# A minibinder on the loops of a DUF985 protein

Let us begin with a proline. It sat in a loop of our target, a DUF985 domain-containing protein from Alphaproteobacteria, and a 66-residue minibinder gathered several hydrophobic side chains around its ring. Every structure and outcome you will meet here was computed, and none was measured.

The target: MTTAQEIVEKLDLAPHPEGGYYRRTYRHEDGVSGRAFASSIYYLIEQKSFALWHRVDADELWFWHAGAPAVIETGADTKADETHTMSMDLAAGHKPQLVIHGNTWQRIRSTGDWTLFSSVVSPEFTFETLDLHIEGRPADT

The starting binder: REVTEEDRRRAEEKMRENGFDLEAMMRKYSLAELLEVFGRRVEQNAESDFLAAIYSLVLKAKVEER

Predicted complex (target, then binder):
């Protein structure tokens, strides 16, 4: 069975501040006001290293690729209003693609050793437009 | 865990390749907040030279603040 560390090495992933590992695979050459029309990443998350609640000001499309089913929680605040399970197990009602609209808080966890995704953000993901939920930081500032 | 200047340089290069901008993070979050974020990541991945190097960069900045 492929390990998370093997995937990190083979795809040349780096740790993400919010949790998990990523590598940027695409950034559109054109954009508006210096922000590219879209960008994409590989994203790997392990069960032992859950992602922090976060949001971006842009739409994000998640694509499940491999590993365990993953759970994505979404909400208007850093609380789960909805829960989405992602995998190829269509009979279980899981889905391999999820759209999260801009400014929606989300948190991701794997239900097994690891889950591999791609994520596309449009307009492009930037760390400047990322909100991370950090303990002690006011949610509404 | 001991972090060298070479470790810090390699981490900065990898961050740039992935579009990560530590200065942008430092503009948005306090150094104490970033130490909490990266400290948690280091605890989750104790053998990661990359994370240790990033944490060390933030810590040096925090110490120099005083």
């Amino acid at each position: 069975m492929t390990t998370a560390q093997e995937i990190v090495e083979k795809l040349d992933l780096a740790p993400h501040p919010e949790g998990g590992y990523y590598r940027r695979t695409y950034r559109h050459e054109d954009g508006v006001s210096g922000r590219a029309f879209a960008s994409s990443i590989y994203y790997l998350i392990e069960q032992k290293s859950f992602a922090l609640w976060h949001r971006v000001d842009a739409d994000e499309l998640w694509f499940w690729h491999a590993g365990a089913p993953a759970v994505i929680e979404t909400g208007a605040d850093t609380k789960a209003d909805e829960t989405h399970t992602m995998s190829m197990d269509l009979a279980a009602g899981h889905k391999p693609q999820l759209v999260i609209h801009g400014n929606t808080w989300q948190r991701i966890r794997s239900t097994g050793d690891w889950t591999l995704f791609s994520s596309v953000v449009s307009p492009e993901f930037t760390f400047e437009t990322l909100d991370l939920h950090i303990e002690g930081r006011p949610a509404d500032t | 865990r001991e972090v060298t200047e070479e470790d810090r340089r390699r981490a900065e290069e990898k961050m740039r390749e992935n579009g990560f901008d530590l200065e942008a993070m430092m503009r948005k979050y306090s150094l104490a907040e970033l130490l909490e974020v990266f400290g948690r990541r280091v605890e989750q991945n104790a053998e990661s030279d990359f994370l240790a190097a990033i944490y060390s960069l933030v810590l040096k900045a925090k110490v120099e603040e005083r």

That proline was target P17, surrounded by binder F20, M25, V37 and F38. A script chose the replacements, applying each set to the best design so far, which I will call the parent.

## K28E

When K28E was introduced into the parent, predicted binding declined. Binder K28, in helix 2, had hydrogen-bonded to the backbone of target E128 and L130 and formed a salt bridge with D131. The variant could not be placed reliably, but glutamate probably suited this acidic patch poorly.

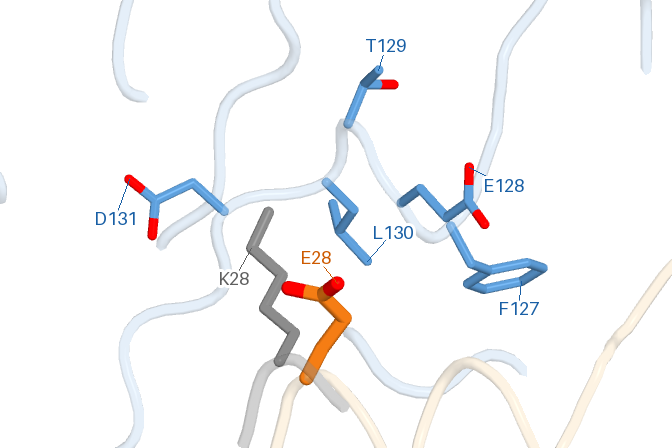
K28E beside target E128, L130 and D131, with the old side chain gray, the new one orange and target residues blue. Dashes in these pictures mark polar contacts in a single prediction; the description keeps to bonds found in a majority of the models.

## F20I, Q44M and F50H

After F20I, Q44M and F50H, the modelled interface was plausibly less stable. Binder F20 had rested against target P17 and F127, and binder F50 against target A14 and P15, while Q44 only grazed the target. No dependable arrangement emerged. Losing the aromatic rings may have mattered, though we cannot separate the replacements.

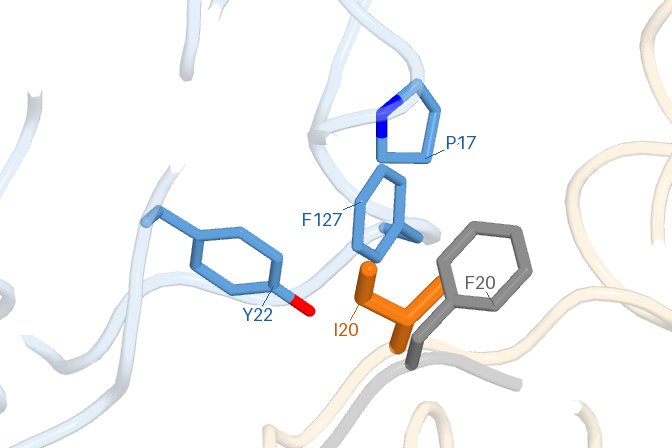
F20I near target P17, Y22 and F127.

## E17R, N18T and M25L

With E17R, N18T and M25L, predicted binding was greatly enhanced. In helix 1, binder E17 had hardly reached the target, whereas R17 formed a salt bridge with target D12. Binder N18 had touched target Y22 and R23 and bonded to the R24 backbone; T18 lay against A14 and R23 and paired its own backbone with that of R24. Binder L25 kept methionine's contacts with target P17 and F127.

Nearby, the backbones of binder G19 and F20 gained hydrogen bonds to target Y22, although binder K28 lost its bridge to target D131. Charge pairing and a closer backbone fit may both have helped. This design became the parent.

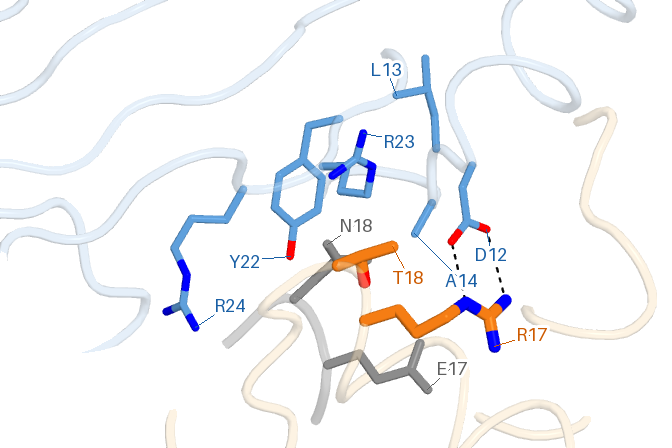
N18T and E17R beside target D12, A14, R23 and R24.

## L57I

The L57I variant's affinity was estimated to be close to the parent's. Neither side chain, in binder helix 4, made lasting contact with the target, which probably explains the indifference. The parent stayed.

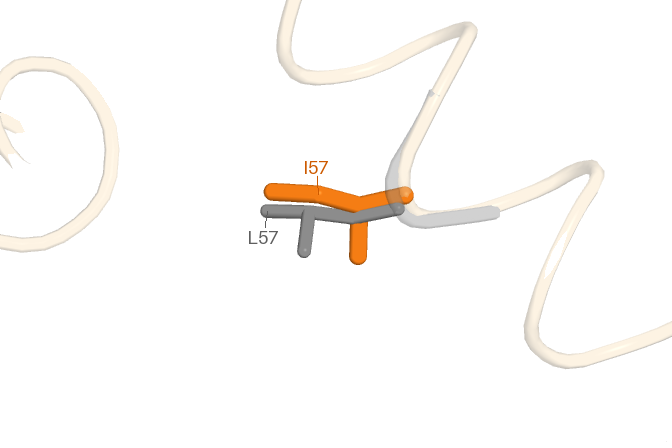
L57I, with no target residue near enough to show.

## R17E, R41Q and F50M

When R17E, R41Q and F50M entered the parent, predicted binding declined sharply. At binder position 17, the salt bridge to target D12 gave way to neighbouring negative charges, and binder T18 lost its hold on target A14, R23 and R24. Binder Q41 still bonded to the target's loop backbone, and M50 still covered target A14 and P15. Repulsion was a plausible contributor, but this design did not isolate it.

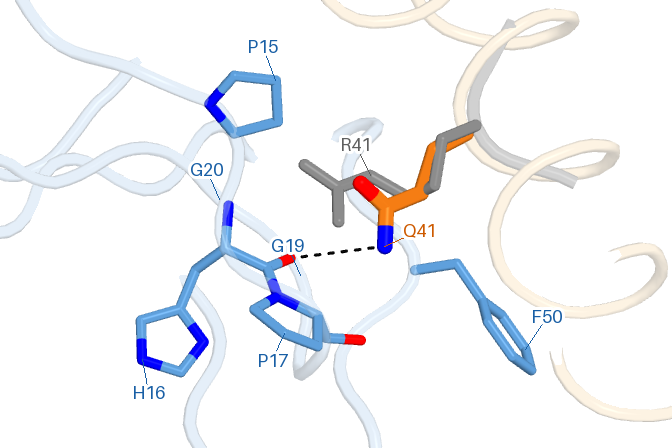
R41Q beside target H16, P17, G19 and G20.

## F20Y

The modelled interface after F20Y was plausibly less stable. Like phenylalanine, tyrosine in this binder loop touched target P17, Y22 and F127. Farther away, binder A46 and E47 lost contact with target Y21 and P15, respectively. The added hydroxyl may have shifted the binder, but the local contacts offered no explanation.

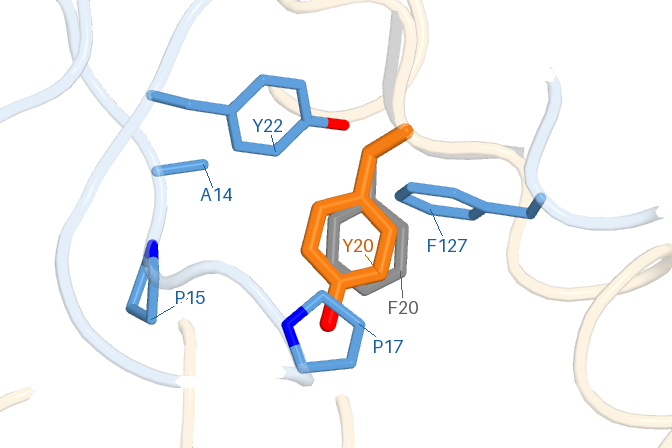
F20Y among target P17, Y22 and F127.

## K14R, L25K and E33I

The mutant carrying K14R, L25K and E33I had greatly diminished predicted binding, and its position on the target was uncertain. In the parent, binder K14 had paired with target D12, and binder E33 with target R137. Isoleucine could not keep the latter salt bridge, while lysine brought a charge where binder L25 had met nonpolar target P17 and F127. Either could have been costly.

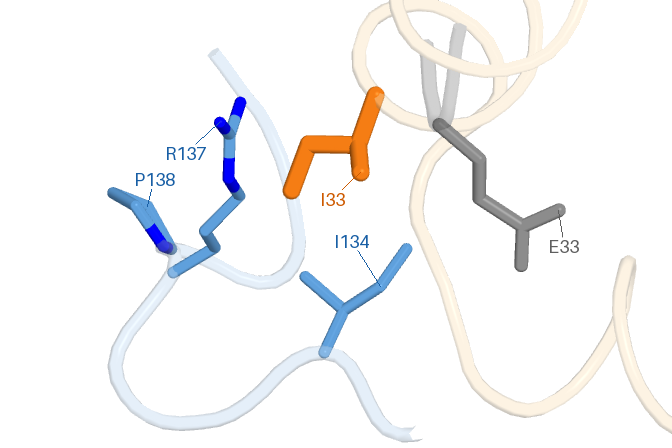
E33I near target I134 and R137.

## F20I, K28R and A46S

For F20I, K28R and A46S, affinity was estimated to be far below the parent's. Binder I20 held on to target Y22 but no longer reached P17 or F127. Binder R28 kept lysine's contacts, including a salt bridge with target D140, yet brought its charge close to target R137. Binder S46 only brushed target Y21, where alanine had made a backbone hydrogen bond. I would suspect both poorer packing and repulsion.

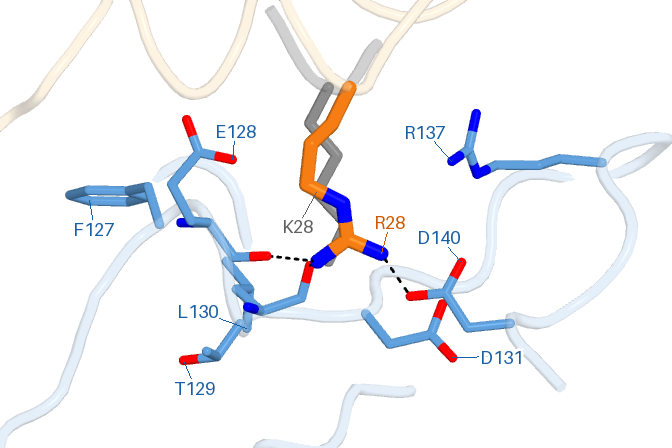
K28R among target E128, L130, R137 and D140.

## V42L

When V42L was introduced, predicted binding improved. Notice that neither residue, in binder helix 3, steadily touched the target. Binder D21 gained contact with target F127 as binder F20 lost it, and binder A46 and E47 left target Y21 and P15. Leucine may have adjusted the binder's own packing; the contacts alone did not explain the gain. This design became the parent.

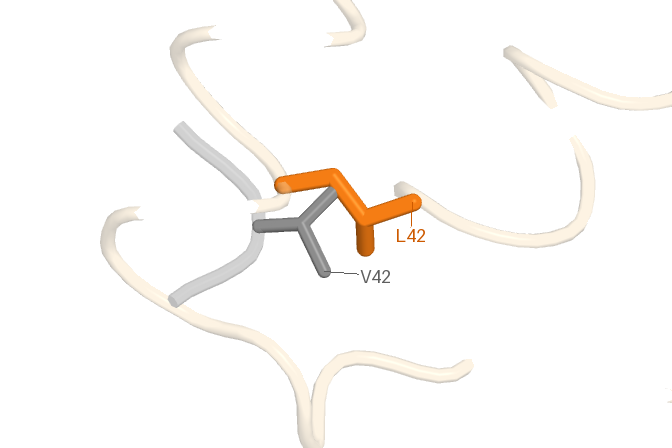
V42L, with no target residue close enough to appear.

## D21E, E36I and N45M

After D21E, E36I and N45M, the modelled interface was plausibly much less stable. Yet each new side chain found contacts: binder E21 with the target F127 backbone, I36 with target I134, and M45 with target P15, G20 and Y21. Meanwhile, binder N45's hydrogen bond to target Y21 disappeared, as did binder K28's links to target R137 and D140. Those polar losses may have outweighed the added packing.

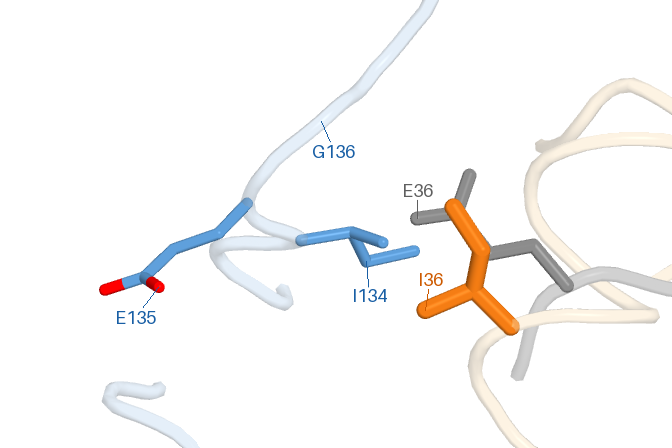
E36I beside target I134, E135 and G136.

## T18N, Q44E and N45D

With T18N, Q44E and N45D, predicted binding was preserved. Binder D45 kept the hydrogen bond to target Y21, and binder E44 settled against target S49. Binder N18 bonded to target Y22 and R24, perhaps offsetting the bonds to Y22 that binder G19 and F20 lost. The replacements were not carried forward.

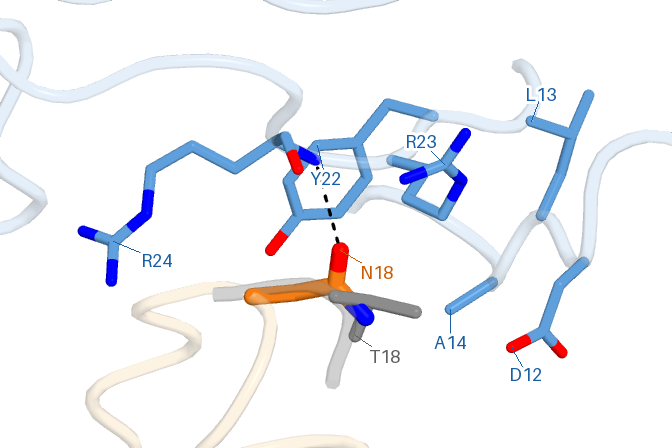
T18N near target A14, Y22, R23 and R24.

## F50M

The F50M variant's affinity was estimated to be lower than the parent's. Methionine, in binder helix 4, still lay against target A14 and P15, but binder F20 lost contact with target P17. A rigid aromatic ring may have seated the binder on this stretch better than a flexible chain did.

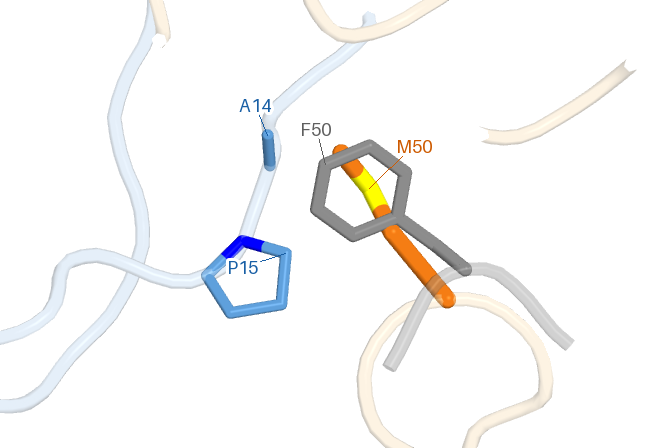
F50M beside target A14 and P15.

## R41Q

When R41Q alone was introduced, predicted binding held steady. Arginine, in binder helix 3, had touched target G19 and hydrogen-bonded to the backbone of H16 and G20. Glutamine bonded to the backbone of target H16 and P17, suggesting that donating hydrogen bonds mattered more here than charge. The parent kept R41.

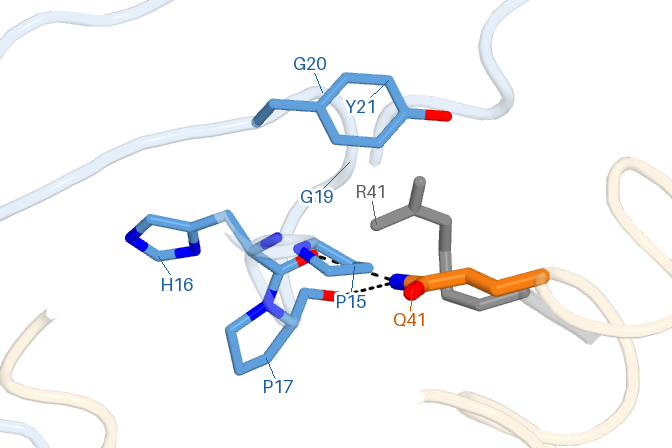
R41Q against target H16, P17, G19 and G20.

## E13A, R40A and A46P

The modelled interface after E13A, R40A and A46P was plausibly more stable. Among these binder positions, only R40 had even grazed the target, at L52, and none of the new residues made a lasting contact. Alanine suits helices and proline can stiffen a loop, so the benefit may have lain within the binder, though the contacts could not tell us. All three replacements passed into the new parent.

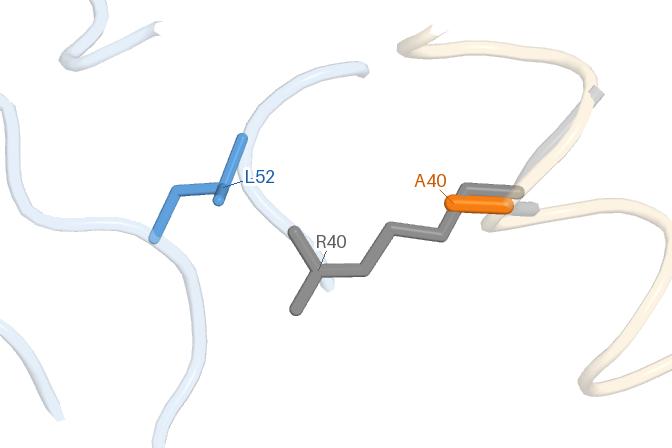
R40A near target L52.

## T18E, Y29G and F38I

In the mutant with T18E, Y29G and F38I, predicted binding was greatly diminished, and no trustworthy complex emerged. Binder Y29 had bonded to the backbone of target L130 and L132 while lying against L132, I134 and R137; glycine offered no side chain for that work. The other replacements may also have disturbed binder F38's contact with target P17 and binder T18's fit against the target's strands.

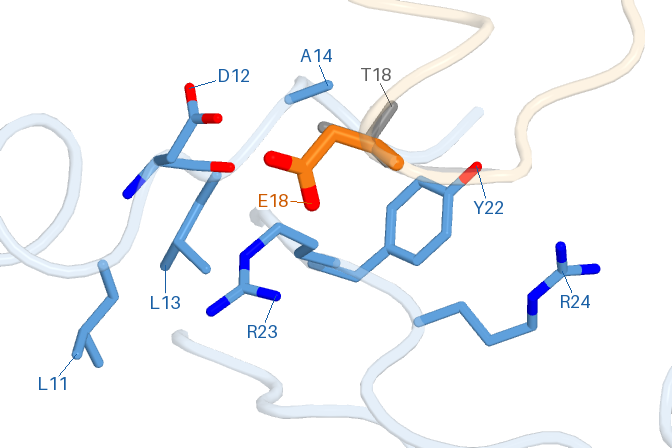
T18E, overlaid on the parent's pose, near target D12, A14, R23 and R24.

## K14F, Y29M and E33W

With K14F, Y29M and E33W, affinity was estimated to be far lower than the parent's. The binder's placement was unresolved, so we can reason only from the parent. There, binder K14 had bonded to the target L13 backbone, binder Y29 to target L130 and L132, and binder E33 had paired with target R137. Largely nonpolar replacements probably could not sustain these interactions.

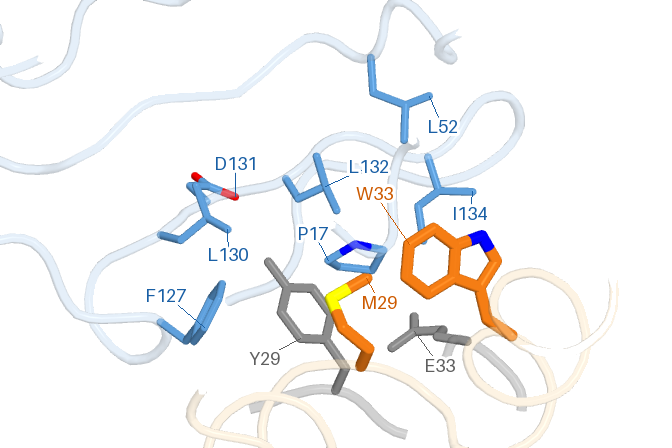
Y29M and E33W near target L130, L132 and I134.

## T18N, R41A and N45F

When T18N, R41A and N45F were introduced, predicted binding fell steeply, leaving no reliable placement. Alanine could not reproduce binder R41's bonds to target H16 and G20, nor phenylalanine binder N45's bond to target Y21. Since T18N had been tolerated in other company, I would suspect those losses first.

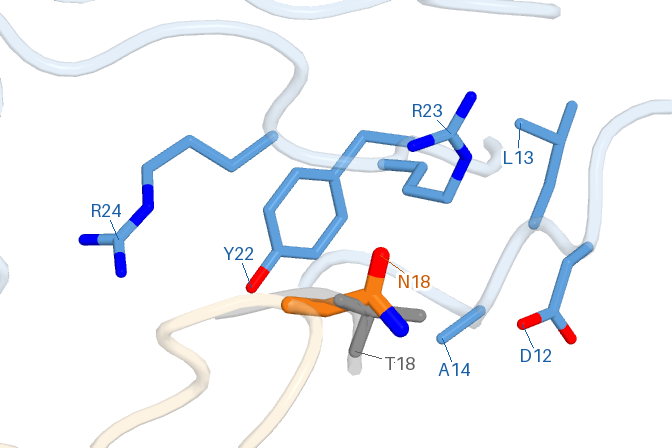
T18N beside target A14, Y22, R23 and R24.

## E13A, E17R, N18T, M25L, R40A, V42L and A46P together

The best design carried these seven replacements. It was predicted to bind far better than the starting binder, and its interface was modelled with confidence.

Its sequence: REVTEEDRRRAEAKMRRTGFDLEALMRKYSLAELLEVFGARLEQNPESDFLAAIYSLVLKAKVEER

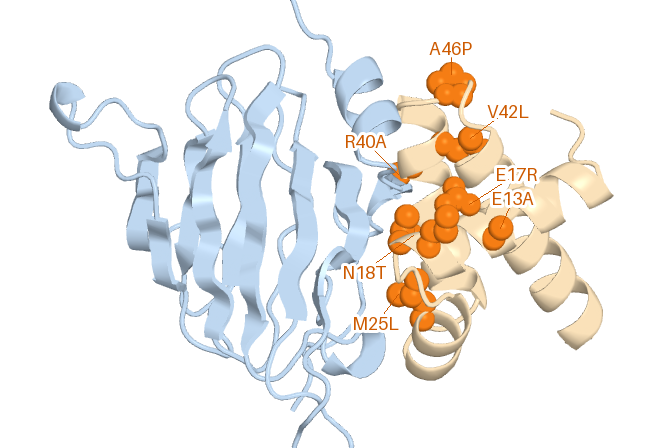
The whole final complex, with the target pale blue, the binder pale orange and side chains that differ from the start as orange spheres.

So what did this target want? The predictions favored hydrophobic cover for target P17, supplied by binder F20, L25, V37 and F38, with binder F50 and L51 over target P15. At binder position 20, phenylalanine did better than tyrosine, and at 50, better than methionine.

Around that centre, they favored matched charges: binder R17 facing target D12, K28 facing target D140, and E33 facing target R137. They also favored hydrogen bonding, with binder T18 and Y29 on the target's backbone, a donor such as arginine or glutamine at binder position 41, and a polar partner for target Y21 at position 45. Replacements outside the contact surface helped too.

The designs to avoid, by these predictions, reversed those charges, put a charge into the hydrophobic centre, or traded polar anchors for nonpolar side chains. Much of that evidence came from combined replacements, so trust the pattern more than any single assignment.